# Mutating a minibinder against a bacterial HD domain protein

The surface in question, on a bacterial HD domain-containing protein, is built from helices and loops that mix aromatic, aliphatic and charged side chains. The binder has 63 residues and starts without a reliable modelled pose.

Target sequence: MEKTLTDVIPEFALIDDEKLKKGSLATFVEALQLGGWQPEDMAEIPFTLLIEPCPQSLLAHTRGVVRVSLAVAKALMAAYPDEAAFRYDEDALIAMALLHDVGKLLEYERTANGKYVKSEWGKRQRHPDSGAELAEKHGLPQKVVDGIRYHSHEGDGKRDTVEAIIVNHADFINFEPLKLKYG

Starting binder: MKEFPQYMELRAKSRALWAAFFRGEMTEEEFEEAIKQLPPLPDFDDHMSLEEIFQILKAAAEQ

The two are predicted to dock like this:
């Protein structure tokens, strides 16, 4: 499952720290297993239930947030090279972006008629919390766990790293143009 | 969110059950039974406006 997951989401290879890469892969693999998904299913799972029909998959959204997060981080360092506030841990940023929506694999389910709805688990816990708990189980650094837990509105006023701030905004940047056009 | 103590209480209970499950303190069957005893959370999503989320949480708190 890990090899297939890295083939579908090659951005896992961008993590240099082997312990963080393995922990991030293990977190994602367990979410797939608990939700009853194969890695290839991510190309069909909607990234949000707020737009119907949804114009992008969870796969495309996950990869898009990684790409936008890295672009933003690099642009800030280029614009403000002497400003310590913009220094970032690239591995942590990538892991946060890859995992920010991982709890949706528990939150969403496919019905017998091919529709996507919230699962019974998803009705009782939102993906920022379930994703963060799963990442914590796999021993990911607290910074990464917190970035997952606080990537959405539950984190307003609580995001205390540049990486978490970037992932939150990249998530909304990947969403808002789609909502404008299709919603 | 901290302005809605009922939501925060339900969230905390759910987090505790998930943590116990992931630590291996509950079987999947025990977890499924325990989680079903909680009322569903108010139904909102990441990208709803804060005003929409506020109205959803306010309505749930008035239940």
């Amino acid at each position: 499952m890990e090899k297939t997951l890295t083939d579908v989401i090659p951005e896992f290879a961008l993590i240099d720290d082997e312990k963080l890469k393995k922990g991030s892969l293990a977190t994602f693999v367990e979410a797939l297993q608990l939700g009853g998904w194969q890695p290839e299913d991510m190309a069909e799972i909607p990234f949000t239930l707020l737009i119907e029909p949804c114009p992008q998959s969870l796969l495309a959204h996950t990869r898009g947030v990684v790409r936008v997060s890295l672009a933003v981080a690099k642009a800030l360092m280029a614009a403000y090279p002497d400003e310590a506030a913009f220094r970032y841990d690239e591995d942590a940023l990538i892991a946060m972006a890859l995992l920010h929506d991982v709890g949706k694999l528990l939150e969403y389910e496919r019905t017998a008629n091919g529709k996507y709805v919230k699962s019974e688990w998803g009705k009782r816990q939102r993906h920022p919390d379930s994703g963060a708990e799963l990442a914590e189980k796999h021993g990911l650094p607290q910074k990464v766990v917190d970035g997952i837990r606080y990537h959405s509105h539950e984190g307003d006023g609580k995001r205390d790293t540049v990486e978490a701030i970037i992932v939150n905004h990249a998530d909304f940047i990947n969403f808002e143009p789609l909502k404008l056009k299709y919603g | 969110m901290k302005e809605f103590p009922q939501y925060m209480e339900l969230r905390a209970k759910s987090r505790a059950l998930w943590a116990a499950f992931f630590r291996g303190e509950m079987t999947e069957e025990e977890f499924e039974e325990a989680i079903k005893q909680l009322p569903p959370l108010p139904d909102f999503d990441d990208h709803m406006s804060l005003e929409e989320i506020f109205q959803i949480l306010k309505a749930a708190a008035e239940q």

All structures here are predicted, and every verdict on binding is computed from them, not measured. Each design mutates the parent sequence, meaning the best binder so far, and is compared with it.

## 1. Glu32Met + His47Glu

Is predicted binding preserved, improved or reduced following Glu32Met + His47Glu? Reduced. Position 32 lies in the binder's second helix and 47 in the following loop. Neither parent nor variant docks convincingly, so contacts cannot explain the decline.

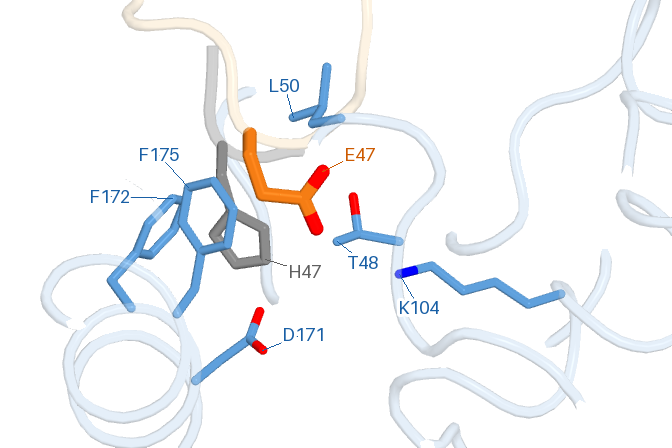
His47Glu near target Thr48, Lys104 and Phe175, with the old side chain gray, the new one orange and target residues blue. Each close-up shows one of several predicted models, with close polar atoms joined by dashes; only those that persist from model to model count as bonds in the text.

## 2. His47Tyr

Is the His47Tyr variant predicted to bind less well than the parent sequence? No, far better. A well-defined pose appears, with Tyr47 against target Phe47, Thr48, Asp171, Phe172 and Phe175, and hydrogen-bonded to target His61 and Asp171. A ring tipped with a hydroxyl seems to suit this aromatic pocket and its polar partners. This becomes the parent sequence.

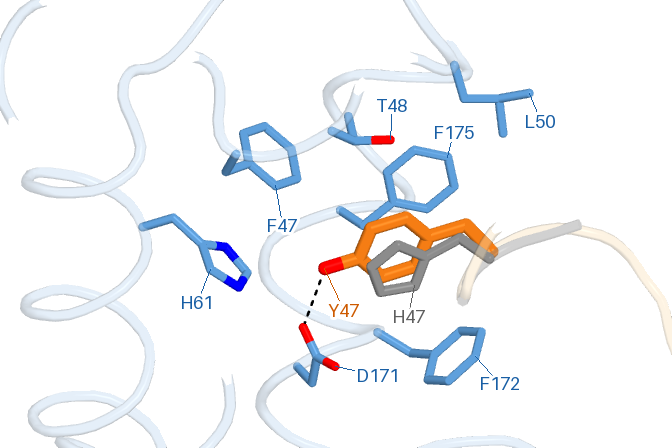
His47Tyr among target Phe47, His61, Asp171, Phe172 and Phe175.

## 3. Phe31Tyr

How would Phe31Tyr change the modelled interaction? It would weaken it greatly. Phe31, in the second helix, rests against target Trp121, and the variant has no reliable pose. There may be no room for a hydroxyl on the end of this rigid ring.

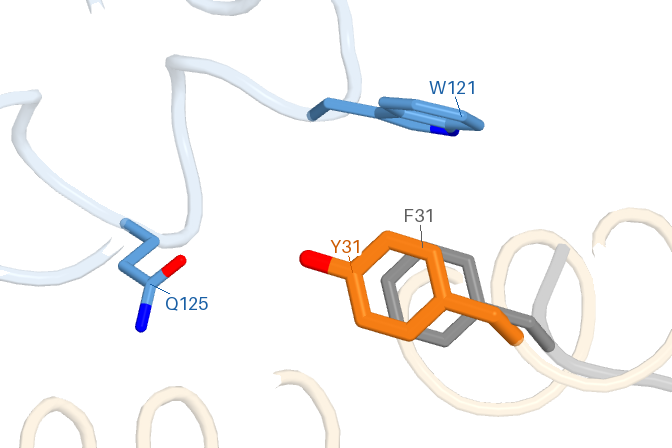
Phe31Tyr overlaid on the parent's pose, beside target Trp121 and Gln125.

## 4. Phe21Leu + Glu32Gln

Good or bad for predicted binding: Phe21Leu + Glu32Gln? Very bad. In the parent, first-helix Phe21 touches target Leu34 and Trp121, while Glu32 lies against that tryptophan and hydrogen-bonds to it. The variant docks uncertainly, and either the lost ring or the lost charge could be responsible.

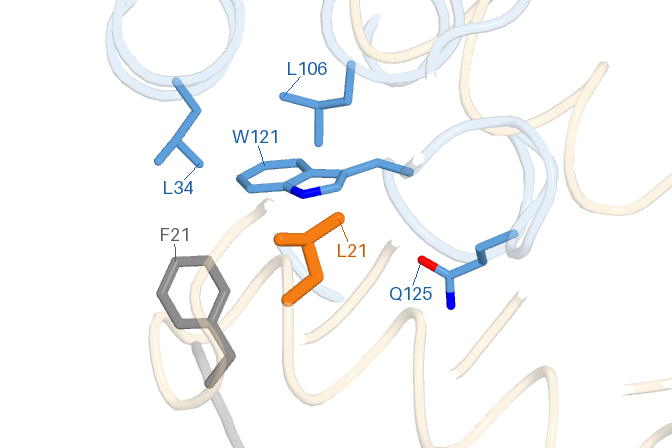
Phe21Leu overlaid on the parent's pose, near target Leu34 and Trp121.

## 5. Trp18Asn + Leu41Val

Up, down or flat: computed binding after Trp18Asn + Leu41Val? Sharply down, with no dependable pose. First-helix Trp18 covers target Leu106, Trp121, Gln125 and Ser130. Loop residue Leu41 leans on target Arg124 and forms a backbone hydrogen bond with target Lys123. Both replacements offer less nonpolar surface, though their effects cannot be separated.

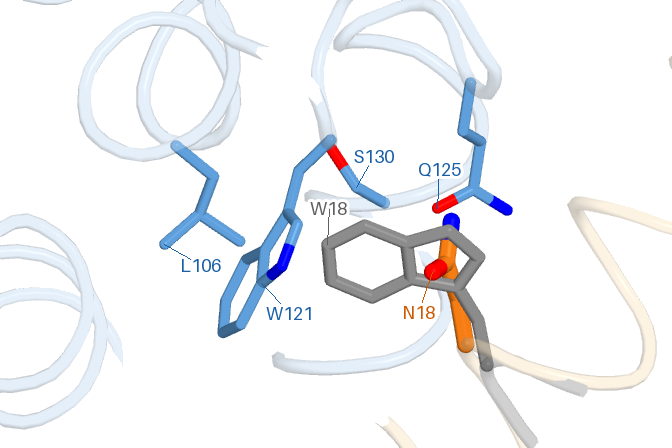
Trp18Asn overlaid on the parent's pose, near target Leu106, Trp121, Gln125 and Ser130.

## 6. Arg11Asn + Met48Ser

Could Arg11Asn + Met48Ser give the binder a tighter predicted hold? No, a looser one. In the first helix, Arg11's salt bridge to target Asp129 becomes a hydrogen bond, and its contact with target Glu154 disappears. In the loop, Ser48 keeps the backbone bond to target His153 but no longer reaches target Leu50. Both shorter side chains may contribute.

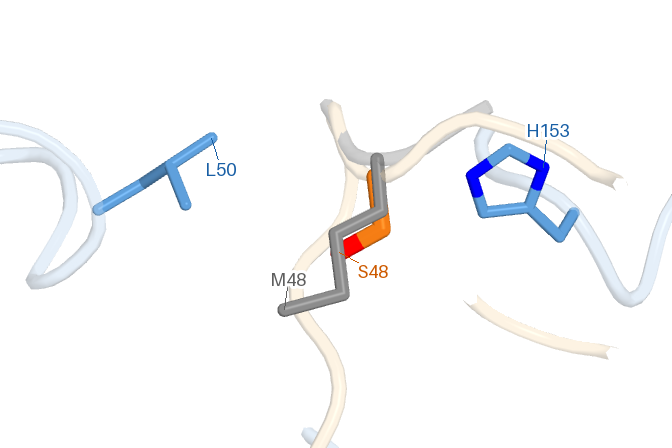
Met48Ser beside target Leu50 and His153.

## 7. Met8Glu + Trp18Phe

Does Met8Glu + Trp18Phe preserve, improve or reduce predicted binding? It improves it greatly. Position 8, in the first helix, has no lasting target contact either way. Phe18 gives up tryptophan's hydrogen bond to target Gln125 and sits against target Trp121, Arg124 and Gln125. Binder Phe22 now reaches target Leu106, which Trp18 had covered. The smaller ring may let the helix settle better, but neither mutation is tested alone. Both enter the parent sequence.

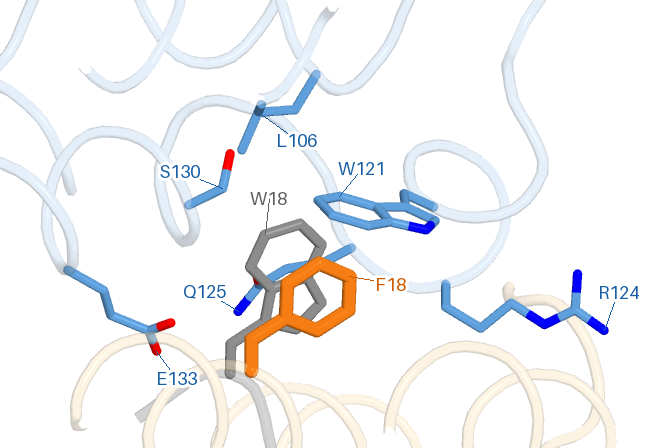
Trp18Phe near target Leu106, Trp121, Arg124 and Gln125.

## 8. Tyr47Trp

Is the Tyr47Trp variant expected to bind less well than the parent sequence? Yes, far less well, and its placement becomes uncertain. Tryptophan is aromatic too, but it is probably too bulky for the pocket and lacks a hydroxyl to offer target His61 and Asp171.

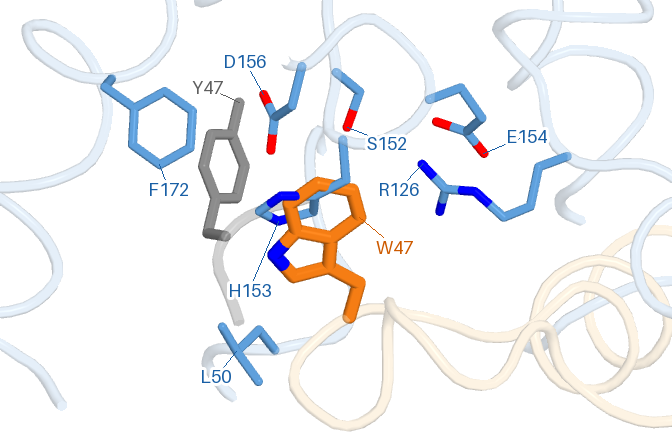
Tyr47Trp overlaid on the parent's pose, near target Leu50, His153 and Phe172.

## 9. Tyr47Glu

How would Tyr47Glu change the predicted interaction? It would weaken it considerably. Glu47 hydrogen-bonds to target Thr48, touches target Leu50 and Phe175, and pairs with target Lys104. However, binder Asp46 loses its own salt bridge to that lysine and approaches the like-charged target Glu154. The new ion pair apparently cannot replace tyrosine's ring packing and hydrogen bonds.

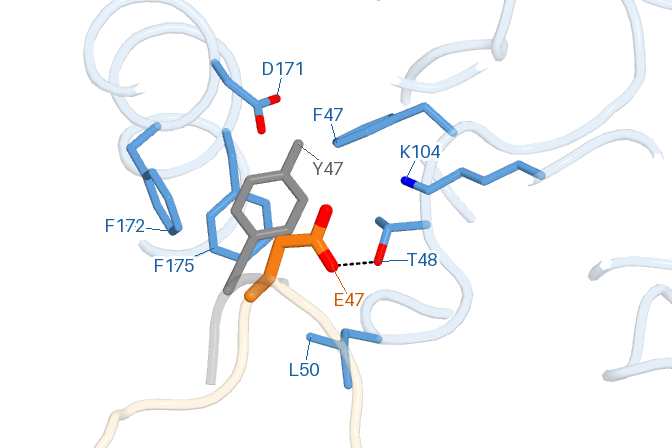
Tyr47Glu near target Thr48, Leu50, Lys104 and Phe175.

## 10. Asp45Ser

Is Asp45Ser good or bad for modelled binding? Very bad, leaving no trustworthy pose. Loop residue Asp45 hydrogen-bonds to target Thr48 and touches target Leu50. Shorter, uncharged serine may fail to hold the loop that presents Tyr47.

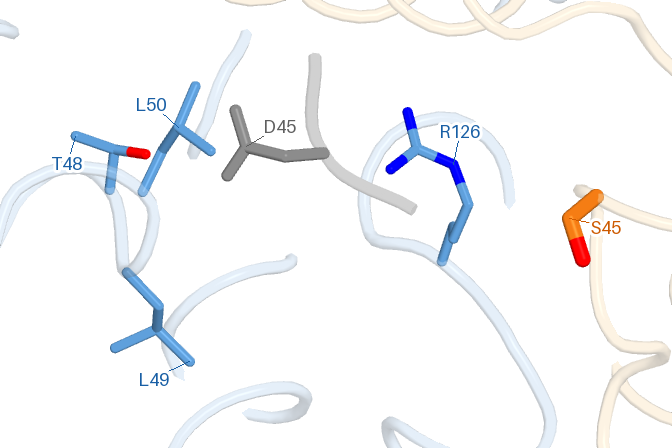
Asp45Ser overlaid on the parent's pose, near target Thr48 and Leu50.

## 11. Glu32Trp

Does predicted binding go up, down or stay flat after Glu32Trp? Far down. Trp32 still touches target Trp121, but glutamate's hydrogen bond is gone. Binder Phe21 also loses target Leu34 and Trp121, and binder Phe22 loses target Leu106, suggesting that the added bulk displaces the first helix.

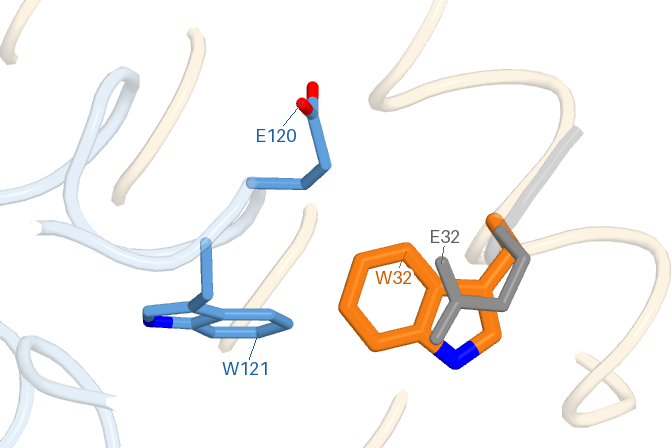
Glu32Trp beside target Glu120 and Trp121.

## 12. Glu28Gln + Tyr47Ile

Could Glu28Gln + Tyr47Ile tighten the modelled hold? No, it becomes much looser. Second-helix position 28 touches target Trp121 before and after. Ile47, however, makes no consistent target contact, and binder Asp46 loses its salt bridge to target Lys104. The vacated pocket is the likelier cause, given the other replacements of Tyr47.

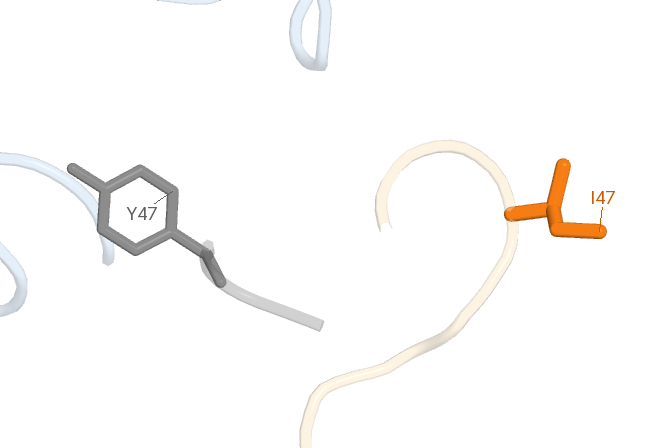
Tyr47Ile with the parent laid onto the new pose, and no target residue close enough to draw.

## 13. Pro40Tyr

Is computed binding preserved, improved or reduced following Pro40Tyr? Greatly reduced, with no clear pose. Pro40 touches target Lys123 from the loop after the second helix. Tyrosine adds bulk and removes proline's backbone restraint, either of which might unsettle the loop.

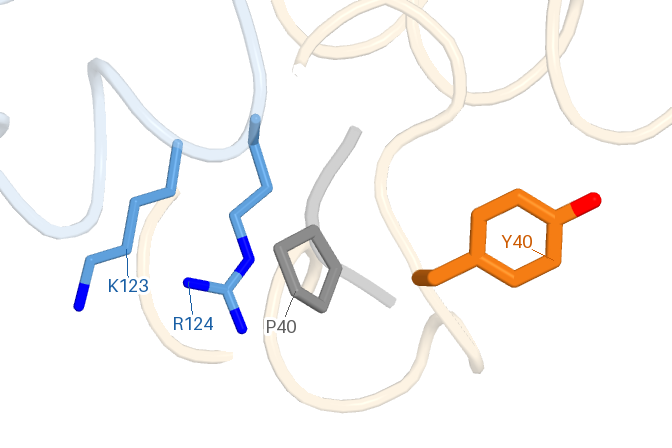
Pro40Tyr overlaid on the parent's pose, beside target Lys123 and Arg124.

## 14. Arg15Leu + Phe31Lys

Is the Arg15Leu + Phe31Lys variant predicted to bind less well than the parent sequence? Yes, less well. First-helix Arg15 forms salt bridges with target Asp129 and Glu133, whereas leucine merely touches Glu133. Flexible Lys31 stays against target Trp121, but binder Glu32 loses its contacts there. Either change could account for the drop.

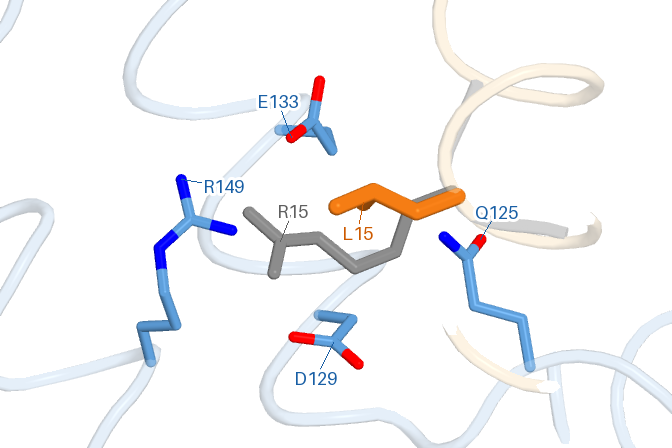
Arg15Leu near target Asp129, Glu133 and Arg149.

## 15. Pro40Trp + Phe44Glu

How would Pro40Trp + Phe44Glu change the computed interaction? It would weaken it severely, and the pose becomes unreliable. Loop residue Phe44 lies against target Arg126 and bonds to it through the backbone. Losing that ring may matter, but design 13 suggests a large aromatic at position 40 could suffice.

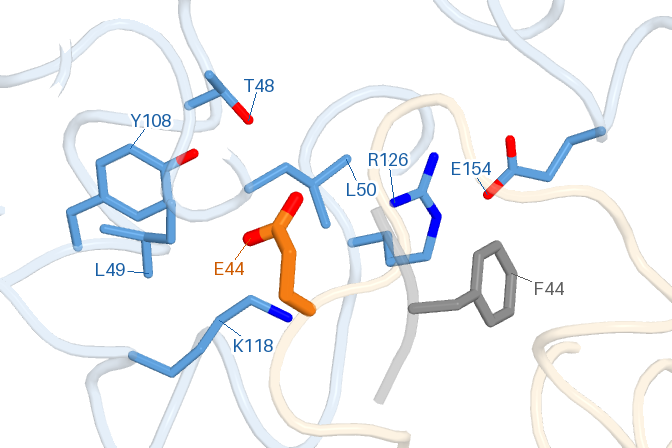
Phe44Glu near target Leu50, Lys118 and Arg126.

## 16. Lys2Asp + Pro40Tyr

Good or bad for expected binding: Lys2Asp + Pro40Tyr? Very bad, again without a settled pose. Lys2, at the binder's N-terminal end, has no persistent target contact, and reversing its charge does not rescue Pro40Tyr.

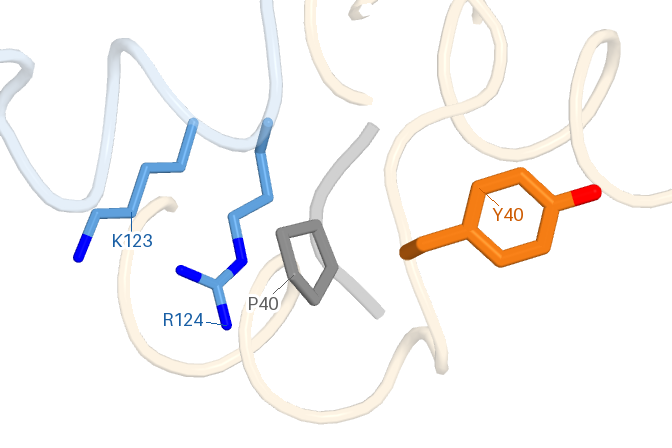
Pro40Tyr overlaid on the parent's pose, near target Lys123 and Arg124.

## 17. Leu10Met + Glu28Arg

Up, down or flat: predicted binding after Leu10Met + Glu28Arg? Up. First-helix position 10 makes no regular target contact either way. Arg28 keeps the packing against target Trp121 and adds a hydrogen bond to the backbone of target Leu34, although binder Pro40 loses touch with target Lys123. Arginine's long reach plausibly explains the gain, but it is not tested alone. Both mutations join the parent sequence.

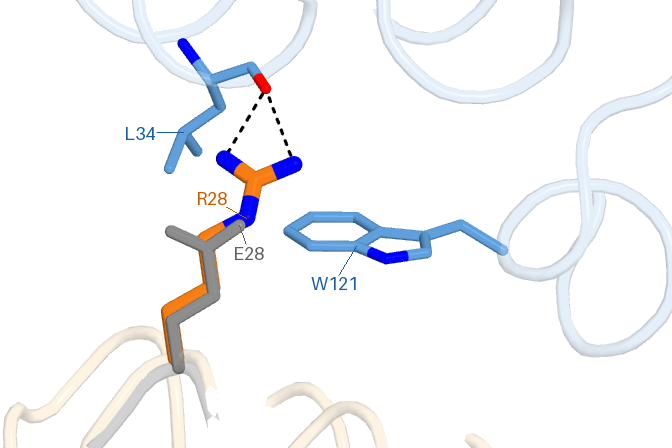
Glu28Arg beside target Leu34 and Trp121.

## 18. Arg11Asn + Glu32Gln

Could Arg11Asn + Glu32Gln give a tighter predicted hold? No, a much looser one. Asn11 only grazes target Asp129, Gln32 drifts from target Trp121, and binder Arg15 loses its salt bridge to target Glu133. Each mutation has appeared in a weaker pair before, so the blame remains unassigned.

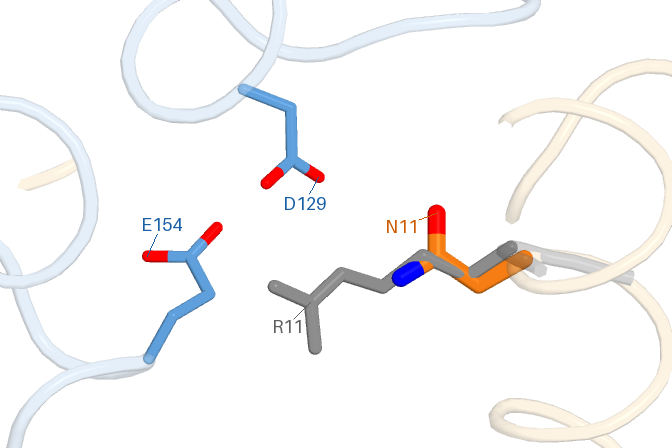
Arg11Asn near target Asp129 and Glu154.

## What this target wants

Design 17 is the best overall, with a well-defined pose and far better predicted binding than the start. It carries Met8Glu + Leu10Met + Trp18Phe + Glu28Arg + His47Tyr.

Final binder: MKEFPQYEEMRAKSRALFAAFFRGEMTREEFEEAIKQLPPLPDFDDYMSLEEIFQILKAAAEQ

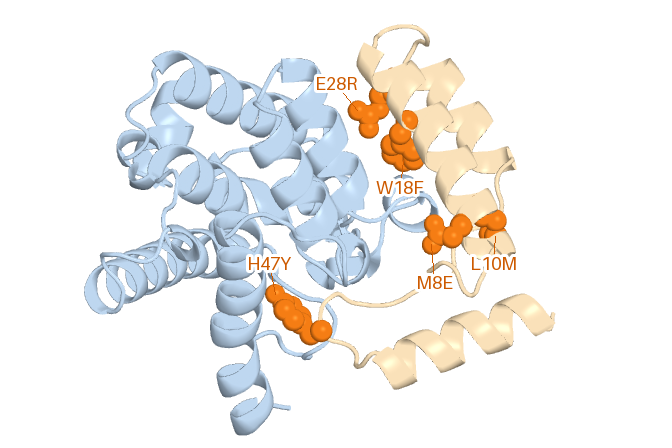
The final complex, with the target pale blue, the binder pale orange and side chains that differ from the start as orange spheres.

The predictions most clearly favor tyrosine at binder position 47, packing among target phenylalanines and hydrogen-bonding to target His61 and Asp171. Around it, they favor a loop that keeps Pro40 and Asp45, with Asp46 paired to target Lys104 and Arg126.

On the binder's helices, they favor phenylalanines at 18, 21 and 31 around target Trp121, flanked by Arg28 and a hydrogen-bonding Glu32. Binder Arg11 and Arg15 complement the acidic target Asp129 and Glu133. Apart from positions 31 and 32, these helix preferences rest on paired mutations and are less certain.

The predictions disfavor histidine, tryptophan, glutamate and probably isoleucine at binder position 47, as well as serine at 45, tyrosine at 31, tryptophan at 32 and large aromatics at 40.